# Nanobody mutations against a Kp4 domain protein

The surface that the nanobody covered on this killer toxin Kp4 domain-containing protein, from Hypocreales, combined a glycine-rich loop and helix with a neighboring strand and loops.

Target sequence: MKYSVILSFGSLAATTSALGINCRGSFACGGGSGNLINLKSIVDNIQPRDRFYPAQQQIACTGDTCAFFQNGASGTAEQVSADLQALLDHGCKKCGSVPTQPGNNVADGQLTVNYVSHPNCQGAC

Starting nanobody, numbered sequentially: QVQLVESGGGLVQAGDSLRLACAASGIIDSLDVMGWFRQAPGKEREYIARINVGRGKTYYADSVKGRYTISRDNAKNTAYLQMNSLKPEDTANYYCAAQDPNDITPYDEDDAYWGQGTQVTVSS

Folding the sequences together gives this model.
């Protein structure tokens, strides 16, 4: 007889709430890497405003911190500017993610600002 | 799957130097960044330094810049924190952290691997 019954009393704890707009990121986001304000300034100056970025392409970098789409999201420079403003309005300073689809769920697509090991550029990529 | 073991902590006097080591073991081929944090009793955990595993690029918190040096021995998969000119204010439990080099970056600090910590006590 398997004796798994005793262990199951503690199994109900995990929340499965969808993660919405957030300021999460690598521990390497700390310590004075570039900040969201600098990234937004860079992206605001990208031309043309309808320049398209597919998922996982680095859009802009300052230091080791870059912006890029994840979870299948894509969009234009103008969309990235708006998403970065949403992160700033949310109170994020260094890193974070904003959903790109209705429903406030980053799993359905997100613009991400996070540490990367190999920045492709400094400034607009 | 990844274990981090800190060593080298101890009791020293103000002005002394100390070298901490963080040895990584397990499935470590994908580690991208290693770093150090510290926490004094009753205080928030403080970021200290990090090193990019591949490029060797380093960054330091202002509170330790000029006194601490992070380095890495790639053959041993070990990160070091050389701490010079130690002050009583540096007294803390020092934690090593590491993360996988994922283009799809970790969502949170808690997604990193963390060591158990090594105590550094600096007496005046």
């Amino acid at each position: 007889m398997k004796y798994s019954v005793i262990l199951s009393f503690g199994s109900l704890a995990a929340t499965t709430s969808a993660l919405g707009i957030n300021c999460r990121g690598s521990f390497a986001c700390g310590g004075g890497s570039g900040n969201l304000i600098n990234l937004k300034s860079i992206v605001d100056n990208i031309q043309p405003r309808d320049r398209f970025y597919p998922a996982q392409q680095q859009i802009a970098c300052t230091g080791d911190t870059c912006a890029f789409f994840q979870n299948g999201a894509s969009g234009t420079a103008e969309q990235v500017s708006a998403d970065l403003q949403a992160l700033l309005d949310h109170g994020c300073k260094k890193c974070g993610s904003v959903p790109t689809q209705p429903g406030n769920n980053v799993a359905d697509g997100q613009l991400t600002v996070n540490y990367v090991s190999h920045p492709n550029c400094q400034g607009a990529c | 799957q990844v274990q981090l073991v800190e060593s080298g902590g101890g009791l020293v006097q103000a002005g002394d130097s100390l070298r901490l080591a963080c040895a990584a073991s397990g499935i470590i081929d994908s580690l991208d960044v290693m770093g150090w944090f510290r926490q004094a009793p009753g205080k928030e955990r403080e970021y200290i330094a990090r090193i990019n595993v591949g490029r060797g690029k380093t960054y330091y918190a202002d509170s330790v810049k000029g006194r601490y040096t992070i380095s890495r021995d790639n053959a041993k998969n070990t990160a070091y924190l050389q701490m010079n000119s130690l002050k009583p204010e540096d007294t803390a439990n020092y934690y090593c952290a590491a993360q996988d080099p994922n283009d799809i970056t970790p969502y949170d600090e808690d997604d990193a691997y963390w060591g158990q910590g090594t105590q550094v006590t600096v007496s005046s």

At the start, binder V33, F37, A97, Q99, E109 and A112 surrounded target F27. Nearby, binder V33, R50 and N52 met target Y115, while binder R50 and K57 formed salt bridges with target D64.

Every structure and binding outcome here was computed, and none was measured. Mutations always refer to the binder, and each design was compared with the baseline, the best design up to that point.

## Design 1: N52Y + P106F

N52Y + P106F appeared unfavorable to predicted binding, so the baseline stayed. In CDR2, N52 had hydrogen-bonded to target Y115, whereas tyrosine only rested against it. In CDR3, P106 had grazed target G25 and N114, and phenylalanine reached target L19, N22 and R24. This added packing may not have repaid the loss of the hydrogen bond and of binder R50's salt bridge.

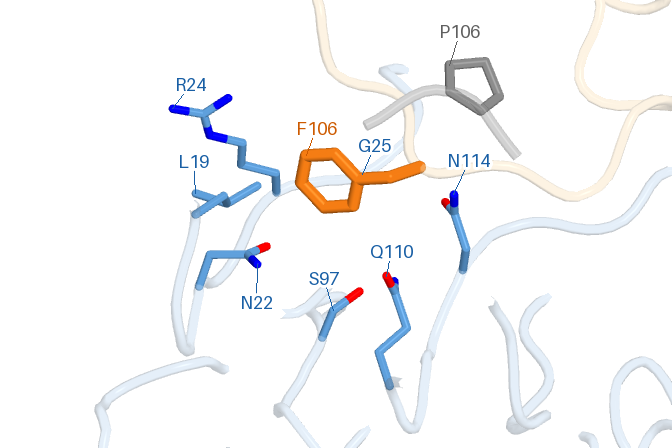
P106F near target L19, N22 and R24, with the old side chain gray, the new one orange and target residues blue. Only one of the repeated predictions is pictured each time, with dashes for its possible hydrogen bonds; the text goes by what most predictions agree on, which may be fewer bonds.

## Design 2: P101T + Y107A

Modelled binding moved upward after P101T + Y107A, and this became the baseline. Both positions lie in CDR3. P101 had made no steady contact, but threonine settled against target Y115. Alanine at 107 kept the backbone hydrogen bond to target G25 and added bonding to the S26 backbone. Shedding a rigid proline and a bulky ring may have let the loop fit more closely, though neither mutation was tested alone.

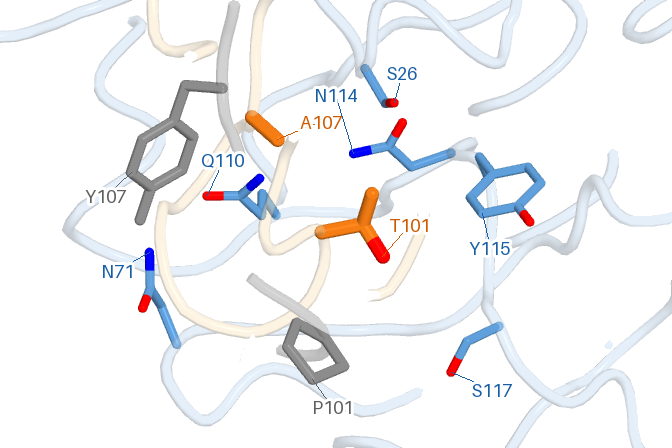
P101T and Y107A with target S26, N114 and Y115.

## Design 3: V33F + A112L

Against the baseline, V33F + A112L was predicted to be far weaker and was dropped. F33 in CDR1 touched target F27, A28 and Y115, as valine had, and L112 in CDR3 still touched target F27. However, the binder shifted, and its Y47 and R50 lost contact with target G30. The larger side chains probably crowded an already filled space.

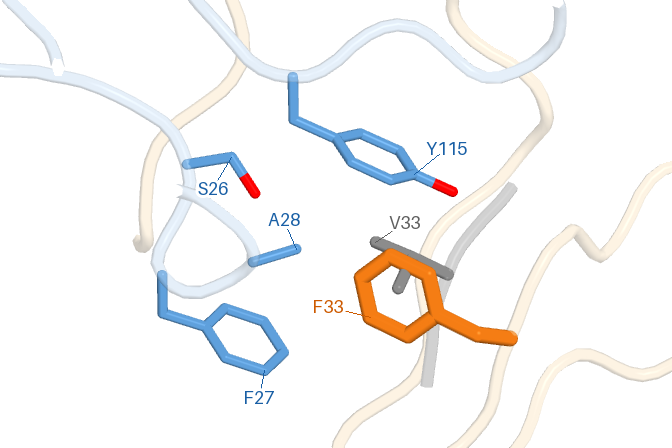
V33F among target F27, A28 and Y115.

## Design 4: G35V + K57H

G35V + K57H came out with worse predicted binding, and the baseline was retained. Valine at CDR1 position 35 pressed against target F27, which glycine had only brushed, but binder V33 lost its own contact with that ring. In CDR2, histidine replaced K57's salt bridge to target D64 with a hydrogen bond. Either crowding at the ring or the loss of charge could have been responsible.

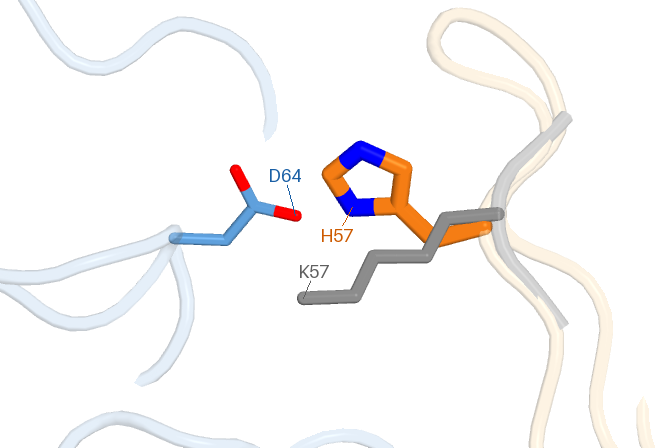
K57H beside target D64, with the old binder laid onto the new pose.

## Design 5: V33I + A112L

V33I + A112L left predicted binding neither stronger nor weaker, and it was not kept. Isoleucine retained contact with target F27 and Y115 but not A28, while L112 again met target F27. This design differed from design 3 only at position 33, so phenylalanine there accounted for the large gap between them. The site seemed to have room for an extra methyl group but not a ring.

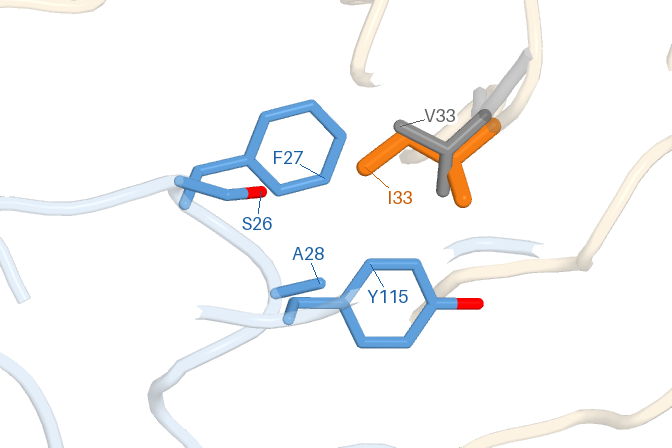
V33I among target F27, A28 and Y115.

## Design 6: A97V + I104G

Together, the CDR3 mutations A97V + I104G increased predicted affinity and became the baseline. Valine kept alanine's contact with target F27 and offered it more nonpolar surface. I104 had lacked a steady partner, while glycine came lightly against target F68, Q70 and V116. Snugger packing or a more pliable loop could explain the gain, which came despite binder A107 losing its bond to target G25.

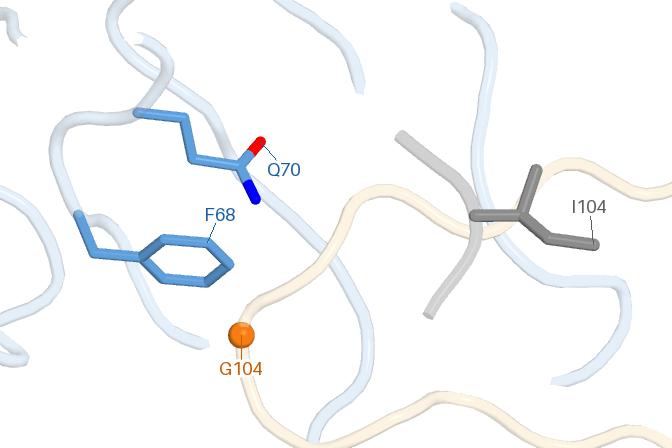
I104G near target F68 and Q70, with the old binder laid onto the new pose.

## Design 7: R55K + G104H

R55K + G104H seemed unfavorable to modelled binding and was set aside. R55 in CDR2 had formed a salt bridge with target D64 and a hydrogen bond to the target S117 backbone. Lysine kept the charge but held neither interaction. H104 reached target Q56 and bonded through its backbone to target Q70. These contacts alone could not show which mutation caused the decline.

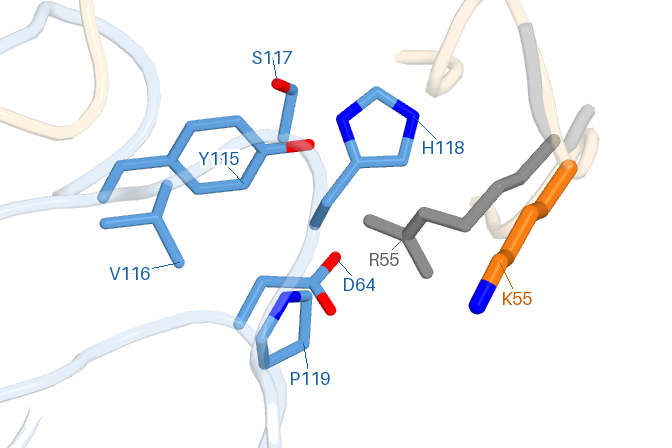
R55K near target D64 and S117.

## Design 8: G104Y + A107N

Computed binding moved neither up nor down with G104Y + A107N, leaving the baseline in place. Tyrosine lay against target Q56, and its backbone bonded to target Q70. A107 had made backbone hydrogen bonds to target S26 and N114, whereas asparagine only skimmed target R24 and G25. Gains in one part of CDR3 may have offset losses in another.

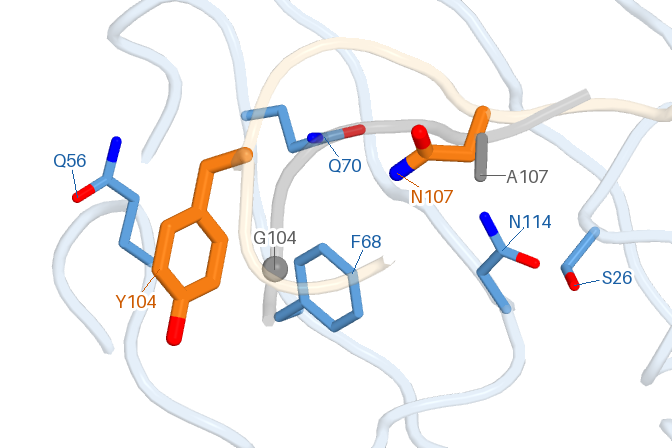
G104Y and A107N with target S26, Q56, Q70 and N114.

## Design 9: R55I + Y59L

R55I + Y59L was predicted to be equivalent to the baseline and was not adopted. Isoleucine gave up R55's bonds to target D64 and S117, while leucine at CDR2 position 59 preserved contact with target G31. Binder R50 regained its salt bridge to target D64, perhaps compensating. Losing R55's contacts was therefore not enough by itself to explain design 7.

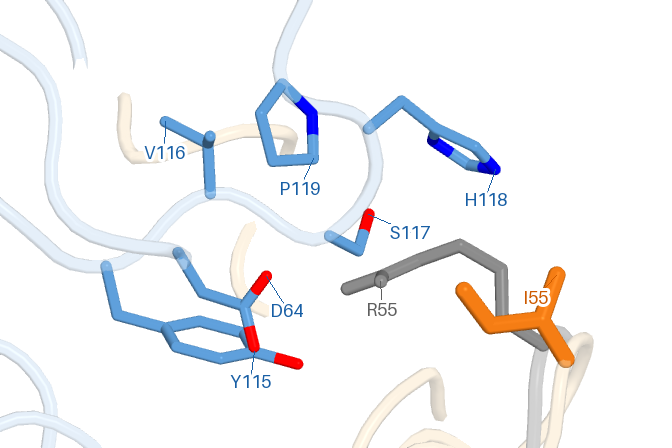
R55I near target D64 and S117.

## Design 10: Q99Y + T101V

Q99Y + T101V meant much worse modelled binding, and it was discarded. Q99 in CDR3 had hydrogen-bonded to target S26 and the F27 backbone. Tyrosine still lay along both residues but bonded to target N114 instead. V101 also contacted target N114, leaving threonine's partner, target Y115. The binder moved on the surface, and its A107 lost the bond to target S26. A bulky ring probably could not reproduce glutamine's close polar fit, although V101 may have contributed.

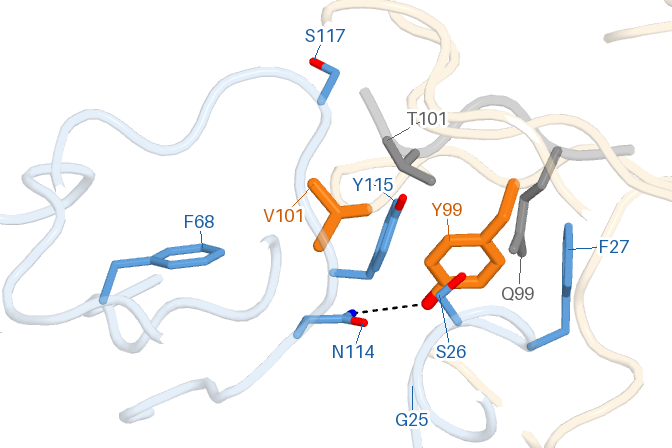
Q99Y and T101V with target S26, F27, N114 and Y115.

## Design 11: Y59S + D108S

The expected effect of Y59S + D108S was no real change in binding, so the baseline held. Serine at 59 exchanged tyrosine's packing against target G31 for a hydrogen bond to its backbone. In CDR3, D108 had rested against target R24, while serine made only glancing contact with target R24, G25 and S26. Neither original side chain appeared essential in this background.

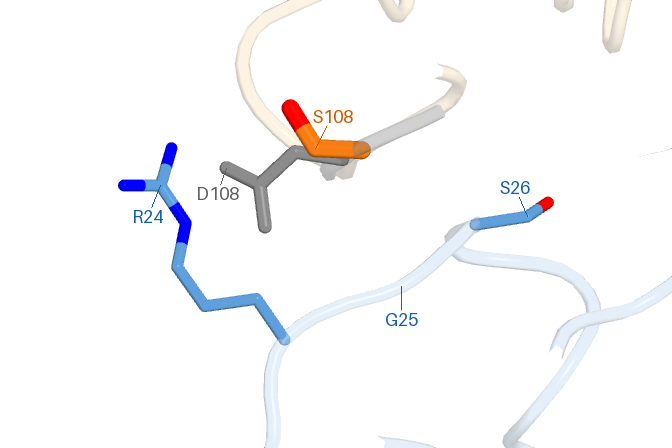
D108S beside target R24, G25 and S26.

## Design 12: D32T + Y59M

D32T + Y59M did not appreciably alter predicted affinity and was not carried forward. Threonine at CDR1 position 32 touched target S117 as aspartate had, and methionine took over tyrosine's contact with target G31. These contacts apparently needed neither a negative charge nor an aromatic ring.

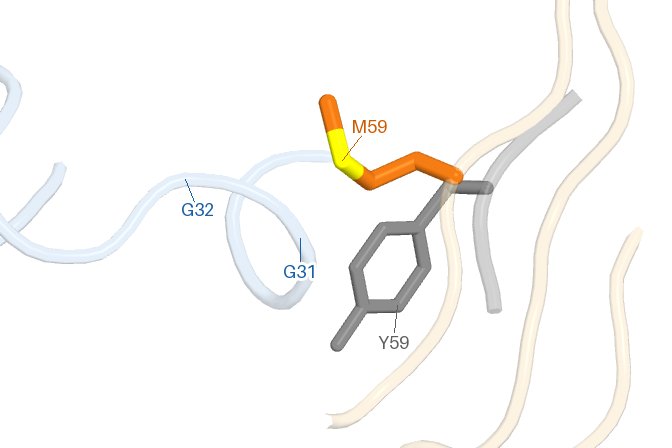
Y59M beside target G31 and G32.

## Design 13: Q99R + A112L

Q99R + A112L appeared highly unfavorable to predicted binding and was dropped. Before the change, Q99 had bonded to target S26 and F27, and A112 had just reached target F27. Afterward, the binder could not be placed reliably, so no new contacts could be read. Because A112L had been tolerated in design 5, on an earlier baseline, the long, charged arginine was the likelier cause.

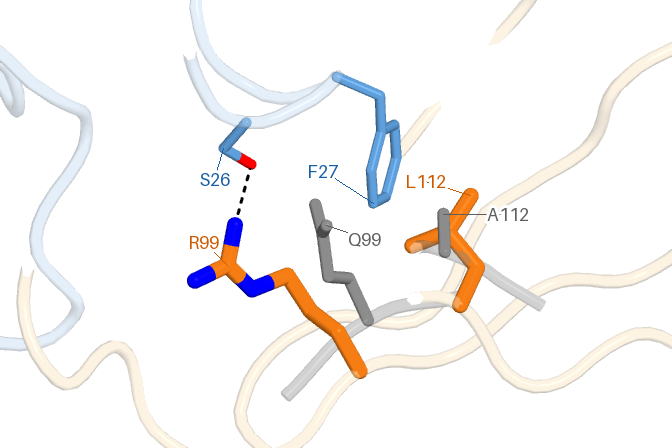
Q99R and A112L with target S26 and F27.

## Design 14: D103N + P106K

Predicted binding rose with D103N + P106K, which became the baseline. In CDR3, asparagine kept D103's hydrogen bonds to target S117 and also reached the target H118 backbone. Unlike a charged aspartate, its amide can donate as well as accept hydrogen bonds, which may have suited this loop. Lysine lost proline's contact with target Q70 and found no steady partner, though removing proline may have freed the backbone. Binder T105 also gained contact with target F68.

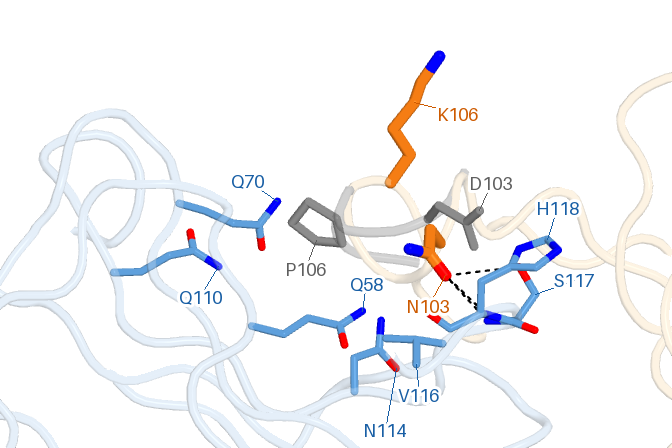
D103N and P106K with target Q70, S117 and H118.

## Design 15: Y59N + K106V

Y59N + K106V was modelled as equivalent to the baseline and was not kept. Asparagine stayed against target G31 but lost tyrosine's hydrogen bond to that backbone. Valine, like lysine, made no lasting contact at 106. Neither the bond nor the positive charge seemed to matter much here.

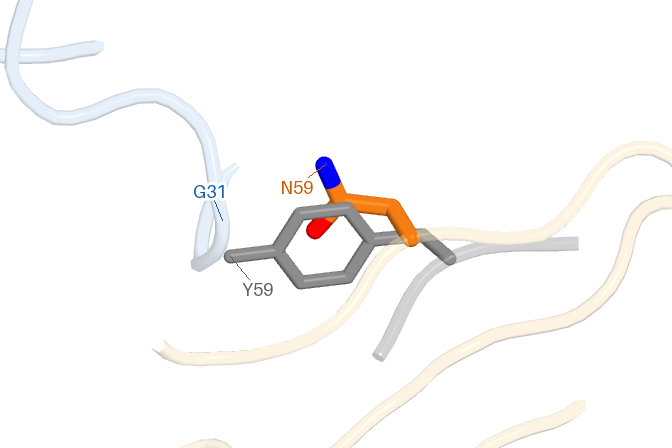
Y59N beside target G31.

## Design 16: R50D + K106V

R50D + K106V gave better predicted binding and became the baseline. In CDR2, R50 had bonded to target A28 and D64 and touched target Y115, while aspartate kept only packing against A28. Binder Y59 now contacted target D64, hydrogen-bonding to its side chain and backbone, and V106's backbone bonded to target N114.

Giving up a salt bridge for an acid might have been expected to hurt, but the shorter side chain may have made room for Y59. K106V had brought no gain alongside Y59N, which pointed toward R50D without isolating it.

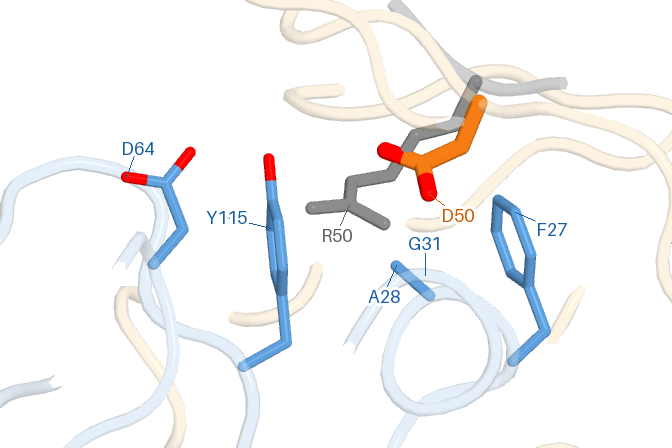
R50D among target A28, D64 and Y115.

## The resulting nanobody

Design 16 was the best overall, with a confidently modelled interface and far stronger predicted binding than the start. It carried R50D + A97V + P101T + D103N + I104G + P106V + Y107A.

Final sequence: QVQLVESGGGLVQAGDSLRLACAASGIIDSLDVMGWFRQAPGKEREYIADINVGRGKTYYADSVKGRYTISRDNAKNTAYLQMNSLKPEDTANYYCVAQDTNNGTVADEDDAYWGQGTQVTVSS

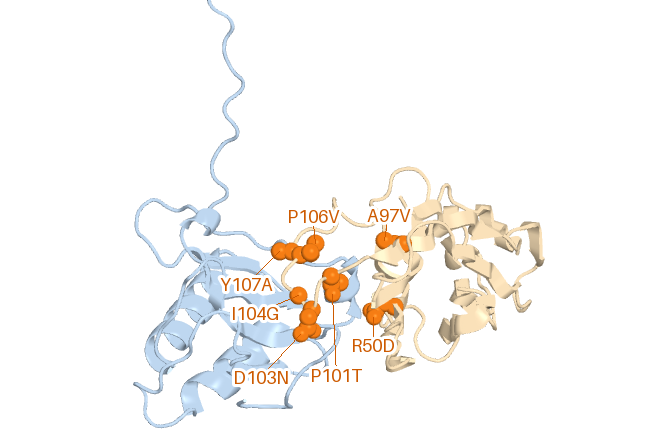
The whole final complex, with the target pale blue, the binder pale orange and side chains that differ from the start as orange spheres.

## What the predictions favored

The predictions favored a snug, largely nonpolar enclosure for target F27, supplied by binder V33, F37 and V97, with Q99 and E109 alongside. Position 33 suited valine or isoleucine, and position 99 suited glutamine, which bonded to target S26 and F27. Phenylalanine at 33 and tyrosine or arginine at 99 featured in the largest predicted losses and looked best avoided.

Along target N114 to H118, the favored designs used compact polar side chains: N52 and T101 at target Y115, and N103 at target S117 and H118. CDR3 also bound through its backbone, with G104 to A107 and E109 bonding to target Q70, N114 and G25.

Target D64 was best served by binder R55 and Y59, with a short aspartate at 50. Positions 32, 55, 59 and 108 had tolerated substitutions on earlier baselines, although Y59 may have mattered more once it reached target D64. Overall, the predictions favored close fit and well-placed hydrogen bonds over added bulk or additional salt bridges.